# Side-chain chemistry of a minibinder against an N-acetyltransferase

The site on this N-acetyltransferase poses a problem of mixed chemistry. Nonpolar side chains from several strands and a helix lie among charged residues and exposed backbone groups, so a binder has to cover greasy surface without stranding polar atoms away from water. The binder examined here is a helical minibinder of 81 residues. All structures and outcomes below are computed, with each effect judged at a predicted interface rather than measured.

Target sequence: MLEIVPVTLRQANEFVTKYHRHHKASRGHKFSIGVCDGEKLVGVCICGRPVSRYLDDNKTLEVNRLCTDGTYNACSILYAAAYRAAIAMGYKRVITYILESEPGTSLKAAGYKCEGRAGGLEWNGRSKPKNEEQYPHEMKTRWVKEK

Starting binder sequence: QERLRREYADFFLILHSAFTGVGRRRNLEQQIEYARETRERARDPASMLRAFDELIAAFRDPADREIVVRLKADFEEFVRQ

Folding the sequences together gives this model.
């Protein structure tokens, strides 16, 4: 049975580093949520201010990181818990980003809706990538659940 | 009603951790045990209401406190039915 547990930023970052070595540690959060299967932590999410200054309106919470060990339903449980917690805290909406190639099944299951492609050309006005490991991390879709 | 009481316990756990920092001293095993204890308290409405009162008393920021006060009031209305 999967159960929610609050986790510290340090605990969440340690999990993210273990399962996604190339992700940078998050420097801050409003709160983080874990999901456990018995005594085993199987996923985390880190929730904080939107990265985009245009969306950072004190009413929007972003799931900045979500990482699981592949346990079935862990992603959707975390996205649902993040939304419920955000609304209880007075936020009006929760947003997150996934790669455009990802279908968003867990987000749909948690009641989020896709707003389409976001990021990319809006960030710096330069469209030409440097063509190394910087592949499509700039081509994401934004997903939203509103009160 | 059992599922809804668990949801209130989950909200309490996240709010307590986010606003007080008390959970920052706990390792993961201790966090899991705390979560289980909180869910057991939620089976008894009187115990859960006391937990809400303890959390409310821990806040100094009126806006943050009001969030928990409102959640407690919602829980009271829910259990009254």
């Amino acid at each position: 049975m999967l159960e929610i547990v609050p986790v510290t930023l340090r605990q969440a970052n340690e999990f993210v580093t273990k399962y996604h070595r190339h992700h940078k540690a998050s420097r801050g959060h409003k709160f983080s949520i874990g999901v456990c299967d018995g005594e085993k932590l199987v996923g985390v999410c880190i929730c904080g201010r939107p990265v985009s200054r245009y969306l950072d309106d004190n009413k929007t919470l972003e799931v900045n990181r979500l990482c699981t060990d592949g346990t079935y339903n862990a992603c959707s449980i975390l996205y649902a818990a993040a939304y419920r917690a955000a609304i209880a805290m007075g936020y009006k909406r929760v947003i997150t980003y996934i790669l455009e190639s990802e279908p968003g099944t867990s987000l749909k299951a948690a009641g989020y809706k896709c707003e389409g492609r976001a990021g990319g050309l809006e960030w710096n006005g330069r469209s030409k990538p440097k063509n190394e490991e910087q592949y499509p991390h700039e081509m994401k879709t934004r997903w939203v659940k509103e009160k | 009603q059992e599922r809804l009481r668990r949801e209130y316990a989950d909200f309490f756990l996240i709010l307590h951790s986010a606003f007080t920092g008390v959970g920052r001293r706990r390792n993961l095993e201790q966090q899991i045990e705390y979560a289980r204890e909180t869910r057991e308290r939620a089976r008894d409405p009187a115990s859960m209401l006391r937990a809400f009162d303890e959390l409310i008393a821990a806040f100094r920021d009126p806006a943050d406190r009001e969030i928990v006060v409102r959640l407690k009031a919602d829980f009271e209305e829910f259990v009254r039915q």

Each mutant is built from, and compared with, the current lead, meaning the best design up to that point. Swaps are always in the binder, and target residues are identified as such.

## 1. R24E and N27T

With R24E and N27T, predicted binding to the target rises. Both loop positions keep their partners: residue 24 rests against target T8, and residue 27 grazes target Q11. Elsewhere, binder Q31 settles onto target P6, while binder S17 and F19 leave target P6 and M89, respectively. These shifts do not clearly explain the gain, and neither swap can be credited alone. Both are carried forward.

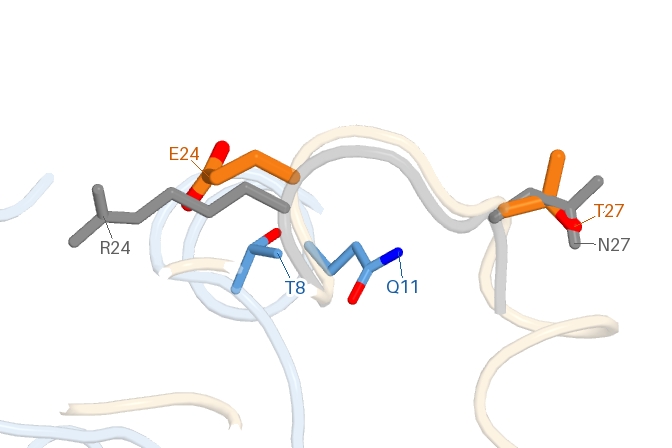
R24E and N27T beside target T8 and Q11, with old side chains in gray, new ones in orange and target residues in blue. Dashes in these pictures mark polar contacts in a single prediction; the discussion ignores those that don't recur across predictions.

## 2. R6H and A35W

Following R6H and A35W, the modelled complex shows greatly impaired binding. Histidine at binder position 6 loses the arginine's salt bridge to target E3. In helix 2, where alanine only skimmed the target, tryptophan lies against target E3, I4 and V5 and hydrogen-bonds to the I4 backbone, while binder R39 loses its own bond to that backbone. The bulky ring may crowd the strand, though the lost salt bridge could also matter. Neither swap is kept.

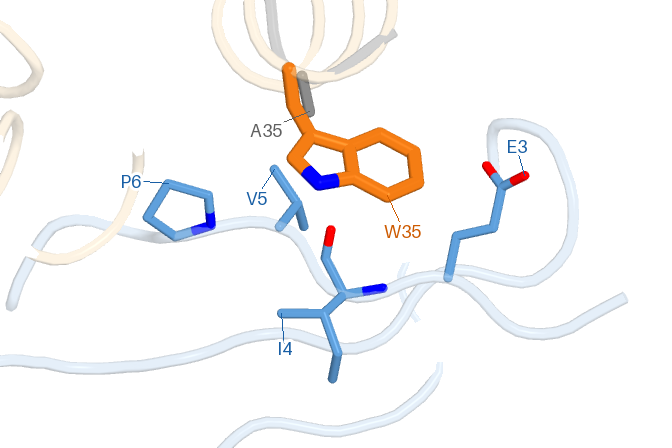
A35W with target E3, I4, V5 and P6.

## 3. D10W and Q31Y

After D10W and Q31Y, the target is expected to be bound far more weakly than by the current lead. Beforehand, binder D10 brushes target I4, and binder Q31 both rests on target P6 and hydrogen-bonds to its backbone. The mutant cannot be placed reliably on the target, so its contacts are unknown. One or both aromatic rings may be too large for the space. The lead is unchanged.

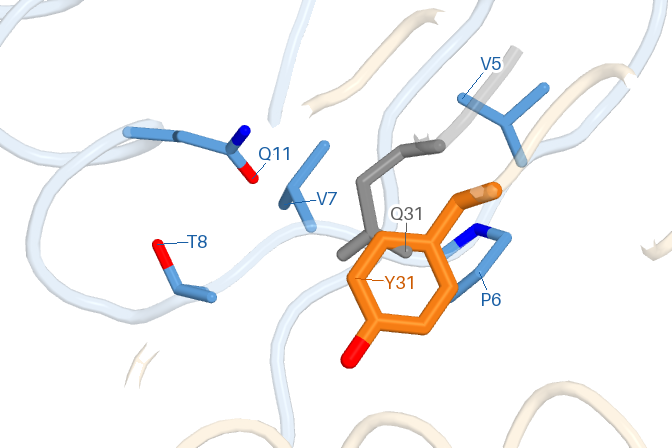
Q31Y with target V5, P6, V7, T8 and Q11.

## 4. F11W

Predicted binding strength for the F11W mutant seems level with the current lead. Phenylalanine in binder helix 1 lies against R84 and A85 of the target helix. Tryptophan instead meets target R84 and A88 and adds a hydrogen bond to the R84 backbone. Exchanging one large aromatic group for another apparently brings no net benefit, even with that bond, and the swap is not retained.

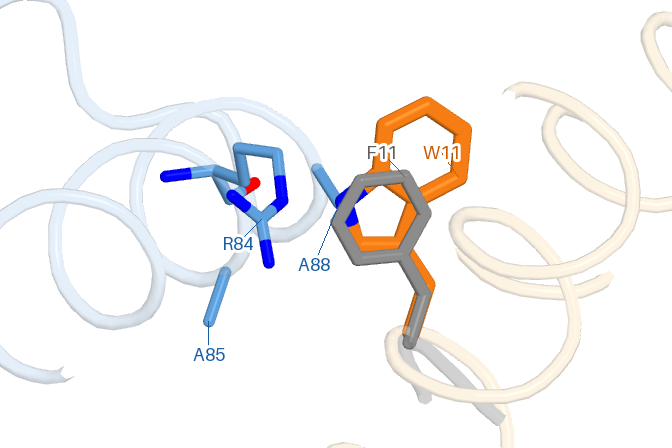
F11W with target R84, A85 and A88.

## 5. E24M and R39Y

With E24M and R39Y, computed binding drops. Methionine keeps the binder loop's contact with target T8, and tyrosine, like the arginine before it, hydrogen-bonds to the backbone of target I4. Binder Q31 slips off target P6, while binder S17 and A35 gain contacts with target P6 and V5, respectively. Since both swapped positions keep their partners, the contacts offer no clear cause. The pair is set aside.

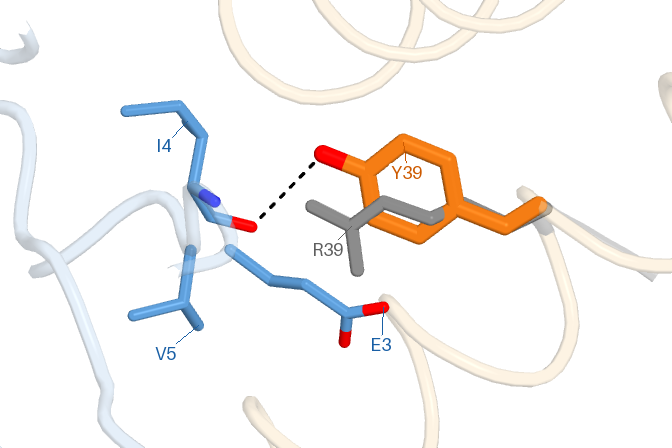
R39Y with target E3, I4 and V5.

## 6. F11V

Following F11V, the complex shows greatly improved binding in the prediction. Valine touches the same target residues as phenylalanine, R84 and A85, with much less bulk. Elsewhere, binder D10 gains a salt bridge to target R84, binder F19 returns to target M89, and binder A35 meets target V5. A plausible reading is that the compact side chain lets the binder seat more closely than either aromatic ring allows. This mutant becomes the current lead.

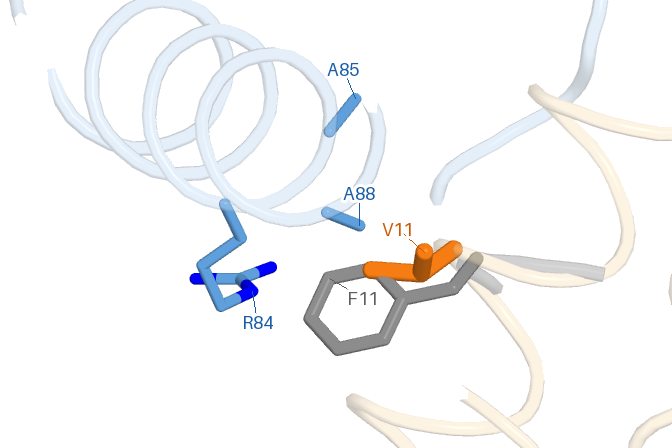
F11V with target R84, A85 and A88.

## 7. I32H and R39M

After I32H and R39M, the target is predicted to be bound about as well as by the current lead. Binder I32 lies against target C36 and E39, whereas histidine keeps the C36 contact and hydrogen-bonds to target E3. Methionine at binder position 39 gives up the bond to the target I4 backbone and finds no lasting partner. The changes may offset each other, or each may matter little. Neither is adopted.

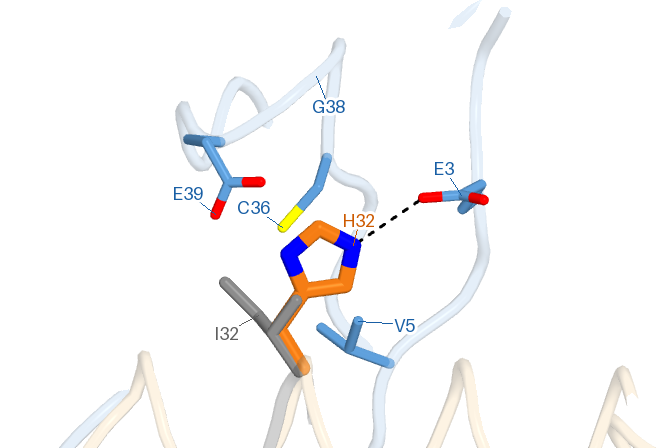
I32H with target E3, V5, C36, G38 and E39.

## 8. V11F and S17V

Modelled binding strength for the mutant with V11F and S17V is far lower than for the current lead. The restored phenylalanine reaches target A88 as well as R84 and A85, and binder V17 rests on target P6 and T8, where serine made only glancing contact with the target. However, binder D10 loses target I4 and its salt bridge to target R84, and binder I14 leaves target A85. This fits the idea that bulk at position 11 props helix 1 away, although S17V may contribute. Both swaps are discarded.

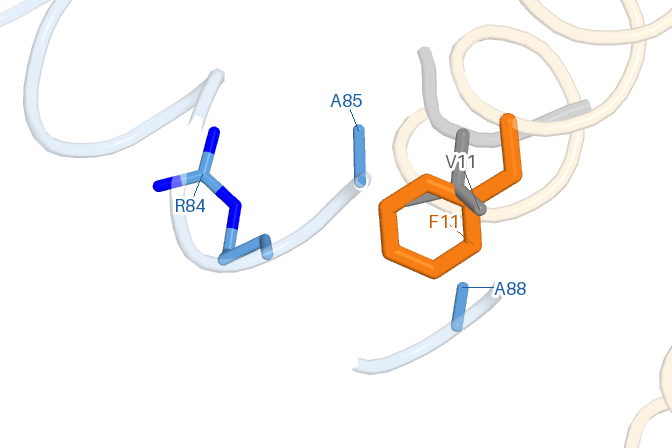
V11F with target R84, A85 and A88.

## 9. D10E and E77R

With D10E and E77R, predicted binding holds steady. Glutamate preserves both roles of binder D10, the contact with target I4 and the salt bridge to target R84, which suggests room for a longer acid. Binder position 77, in helix 4, has no persistent contact with the target in either form. The lead stays as it is.

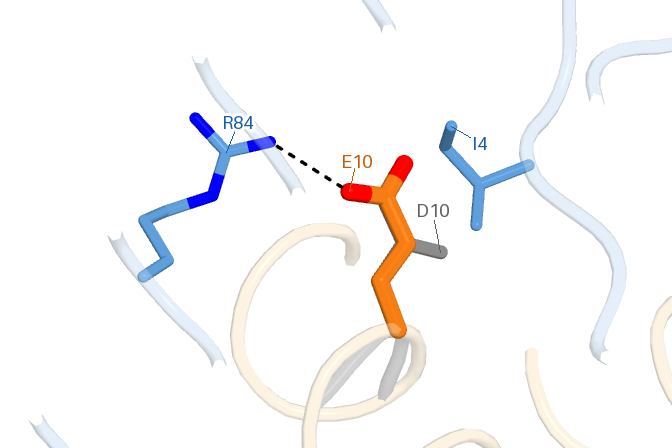
D10E with target I4 and R84.

## 10. R39F

Following R39F, the modelled complex shows essentially unchanged binding. The arginine's hydrogen bond to the target I4 backbone gives way to a phenyl ring lying against target E3. That bond therefore seems replaceable, in keeping with the earlier methionine at this position. The swap is not carried forward.

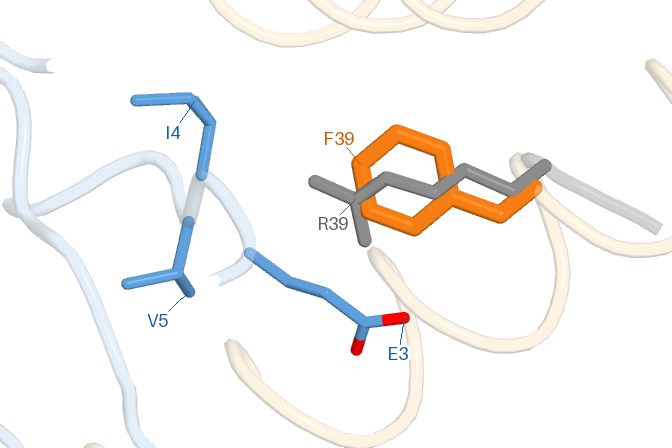
R39F with target E3, I4 and V5.

## 11. D10L and L28S

After D10L and L28S, the target is expected to be bound less well than by the current lead. Leucine at binder position 10 still touches target I4 but cannot form the salt bridge to target R84. Serine at position 28 only grazes target L41, against which leucine sat firmly. Binder V11 shifts from target A85 to A88, and the binder loop gains backbone hydrogen bonds to target R10. The lost charge pair, the lost nonpolar contact or both could be responsible. Neither swap is retained.

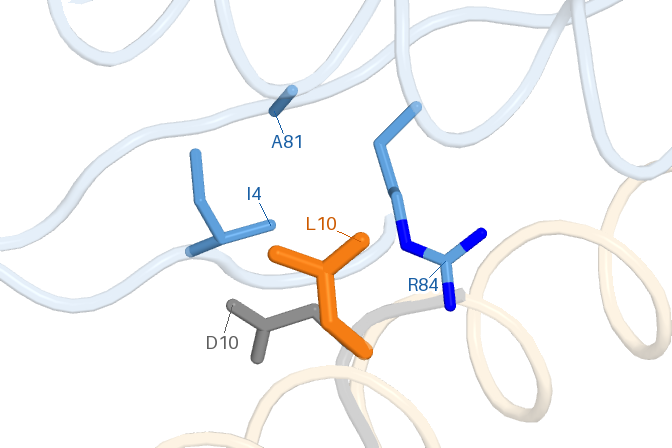
D10L with target I4, A81 and R84.

## 12. I14T

Computed binding strength for the I14T mutant seems on a par with the current lead. Threonine occupies the same nonpolar patch as isoleucine, formed by target F31, I33 and A85, perhaps because both side chains branch next to the backbone. Binder R26 and Q31 lose their hydrogen bonds to target Q11, and binder A35 leaves target V5, without evident cost. The lead keeps isoleucine.

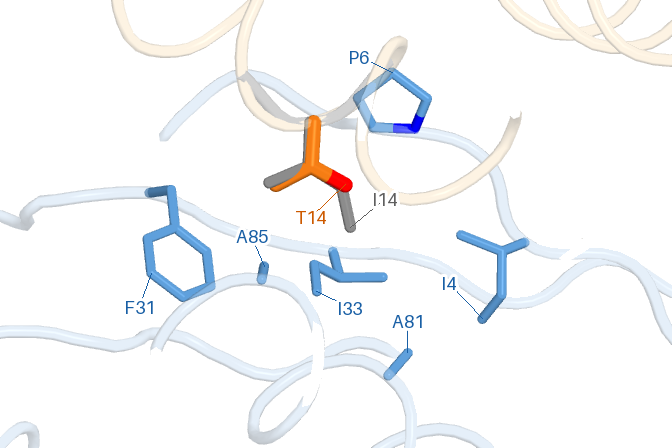
I14T with target I4, P6, F31, I33, A81 and A85.

## 13. R26Q

With R26Q, modelled binding stays about level. The backbone hydrogen bond between this loop residue and target Q11 fades to a light touch. Among other shifts, binder L28 leaves target L41, while binder R36 gains a salt bridge to target E3. The interface appears able to trade such contacts for one another. The swap is not adopted.

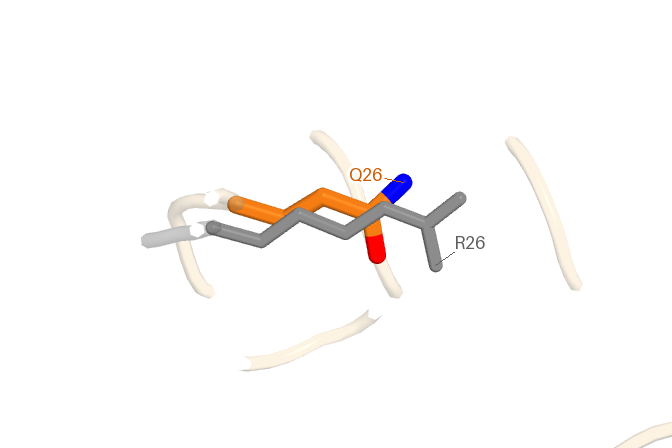
R26Q, with no target residue near enough to be drawn.

## 14. R36Q

Following R36Q, the complex shows little change in predicted binding. Binder R36, in helix 2, forms a salt bridge with target E39 and a hydrogen bond to the backbone of target G38. Glutamine makes neither and merely brushes target E3 and G38. Polar contacts with this target loop may be worth little because water competes for the same groups. The lead retains arginine.

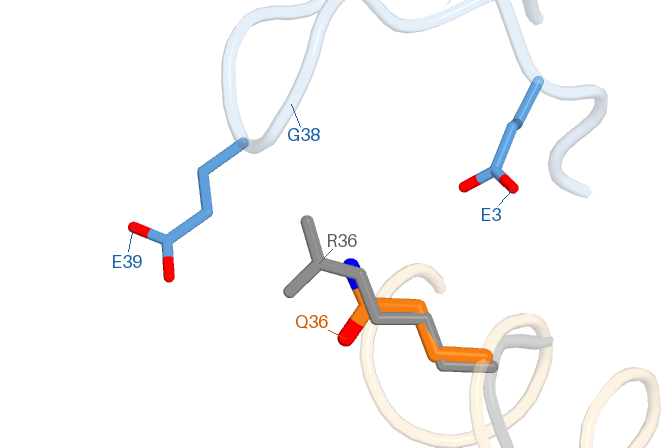
R36Q with target E3, G38 and E39.

## 15. I32Q

After I32Q, the target is predicted to be held about as firmly as by the current lead. Glutamine keeps the isoleucine's contacts with target C36 and E39 and adds a hydrogen bond to the E39 backbone, while binder R36 loses its bond to target G38. Together with the earlier histidine, this suggests that position 32 accepts polar side chains that still cover target C36. The lead is unchanged.

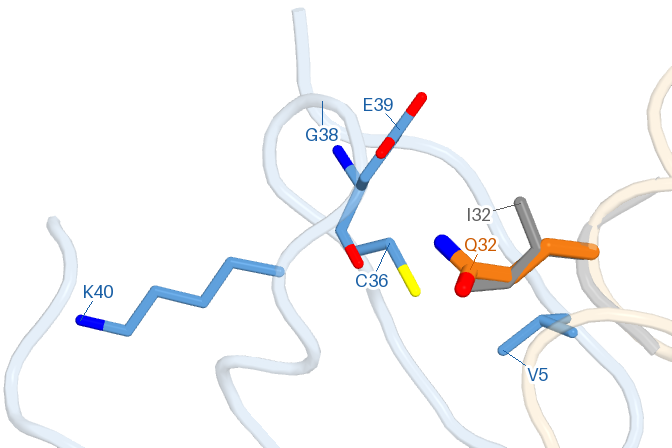
I32Q with target V5, C36, G38, E39 and K40.

## 16. F59V

Predicted binding strength for the F59V mutant is higher than for the current lead. Position 59 lies in a binder loop, and neither phenylalanine nor valine makes a sustained contact with the target, so the contacts do not explain the gain. An indirect effect on how the binder's helices sit is possible but unproven. The swap is carried forward into the lead.

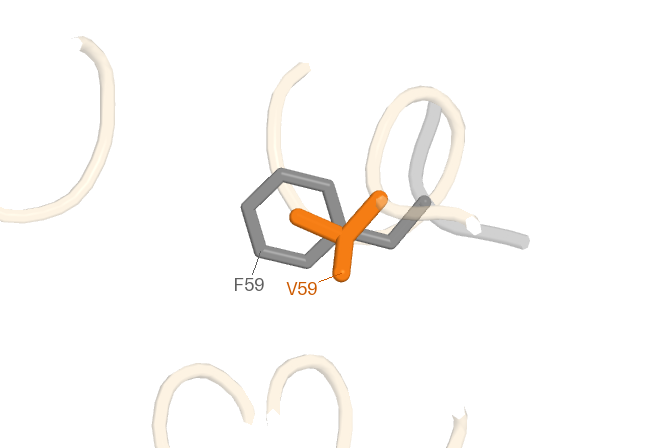
F59V, with no target residue close enough to appear.

## 17. R6E

With R6E, computed binding holds about steady. In the current lead, binder R6 only skims target M1, and glutamate has no stable partner on the target. Tolerance of a full charge reversal suggests that this part of helix 1 contributes little in this background. The swap is not kept.

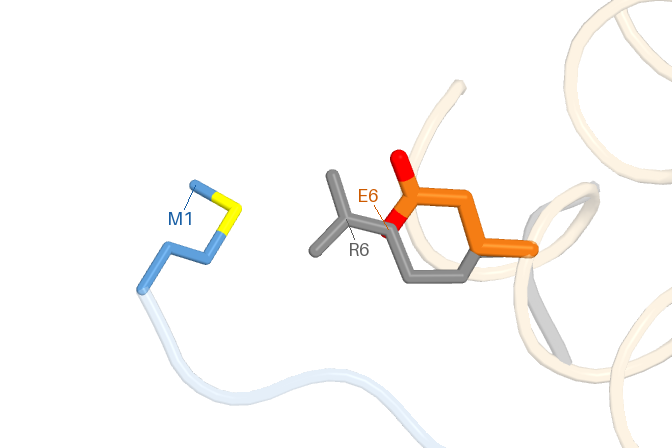
R6E with target M1.

## 18. E24S

Following E24S, the modelled complex binds much as before. Binder E24 rests against target T8, whereas the shorter serine scarcely reaches it. Neither the negative charge nor this contact therefore seems essential, which cautions against attributing the first mutant's gain to the glutamate itself. The lead keeps E24.

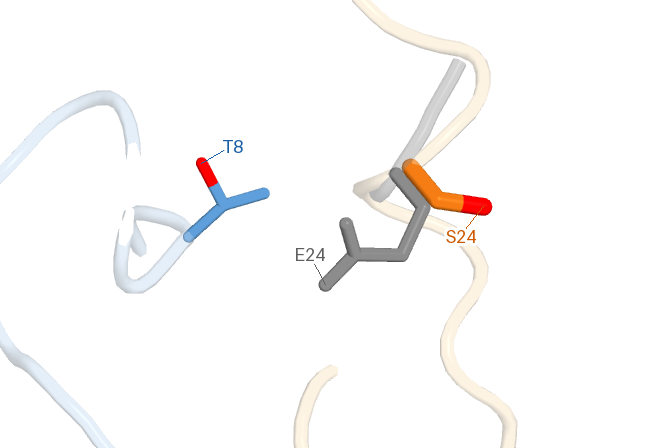
E24S with target T8.

## What the target asks of a binder

The best design overall is mutant 16, which carries F11V, R24E, N27T and F59V. It is predicted to bind far better than the starting design, and its interface is modelled with confidence.

Final binder sequence: QERLRREYADVFLILHSAFTGVGERRTLEQQIEYARETRERARDPASMLRAFDELIAAVRDPADREIVVRLKADFEEFVRQ

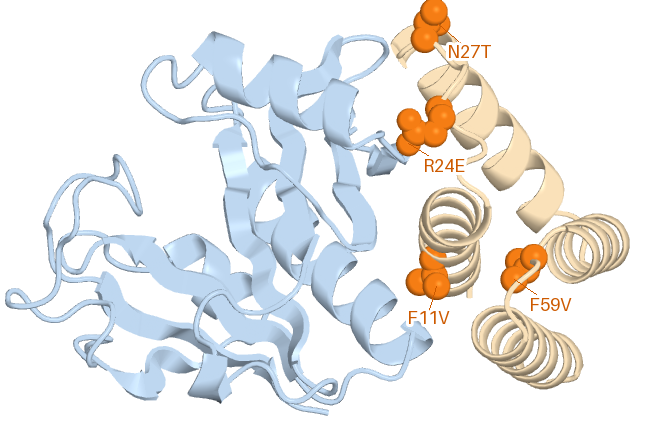
The whole final complex, with the target in pale blue, the binder in pale orange and side chains that differ from the start as orange spheres.

The predictions favor a binder whose first helix lies closely along the target's nonpolar surface. Binder L13 covers target P6, binder I14 meets target F31, I33 and A85, and binder L15 and F19 join I67 of helix 4 around target M89. The clearest preference is at position 11, facing target R84 and A85, where compact valine is strongly favored over phenylalanine, and tryptophan does no better than phenylalanine. Position 14 accepts either isoleucine or threonine. At position 10, an acid of either length pairs with target R84 and appears favored, although it is only ever replaced alongside a second swap.

Helix 2 supplies much of the remaining interface, with binder L28 against target L41, binder Q31 hydrogen-bonded to target P6 and Q11, binder Y34 on target P6 and binder A35 against target V5. Paired swaps suggest keeping position 28 nonpolar, position 31 as glutamine and position 35 small. Binder positions 24, 26, 32, 36 and 39 are more forgiving, each accepting a different kind of side chain, though methionine at 24 combined with tyrosine at 39 is disfavored. The predictions also favor the loop pair E24 and T27, and valine at position 59, for reasons the contacts leave open.

The main thing to avoid is added bulk where the binder's helices approach the target. Every large predicted loss involves a new aromatic ring, at position 11, at position 35, or at positions 10 and 31 together, although only position 11 is tested in isolation. Such a ring can gain contacts of its own while other residues lose theirs, and the predictions favor side chains that let the whole binding face settle into place.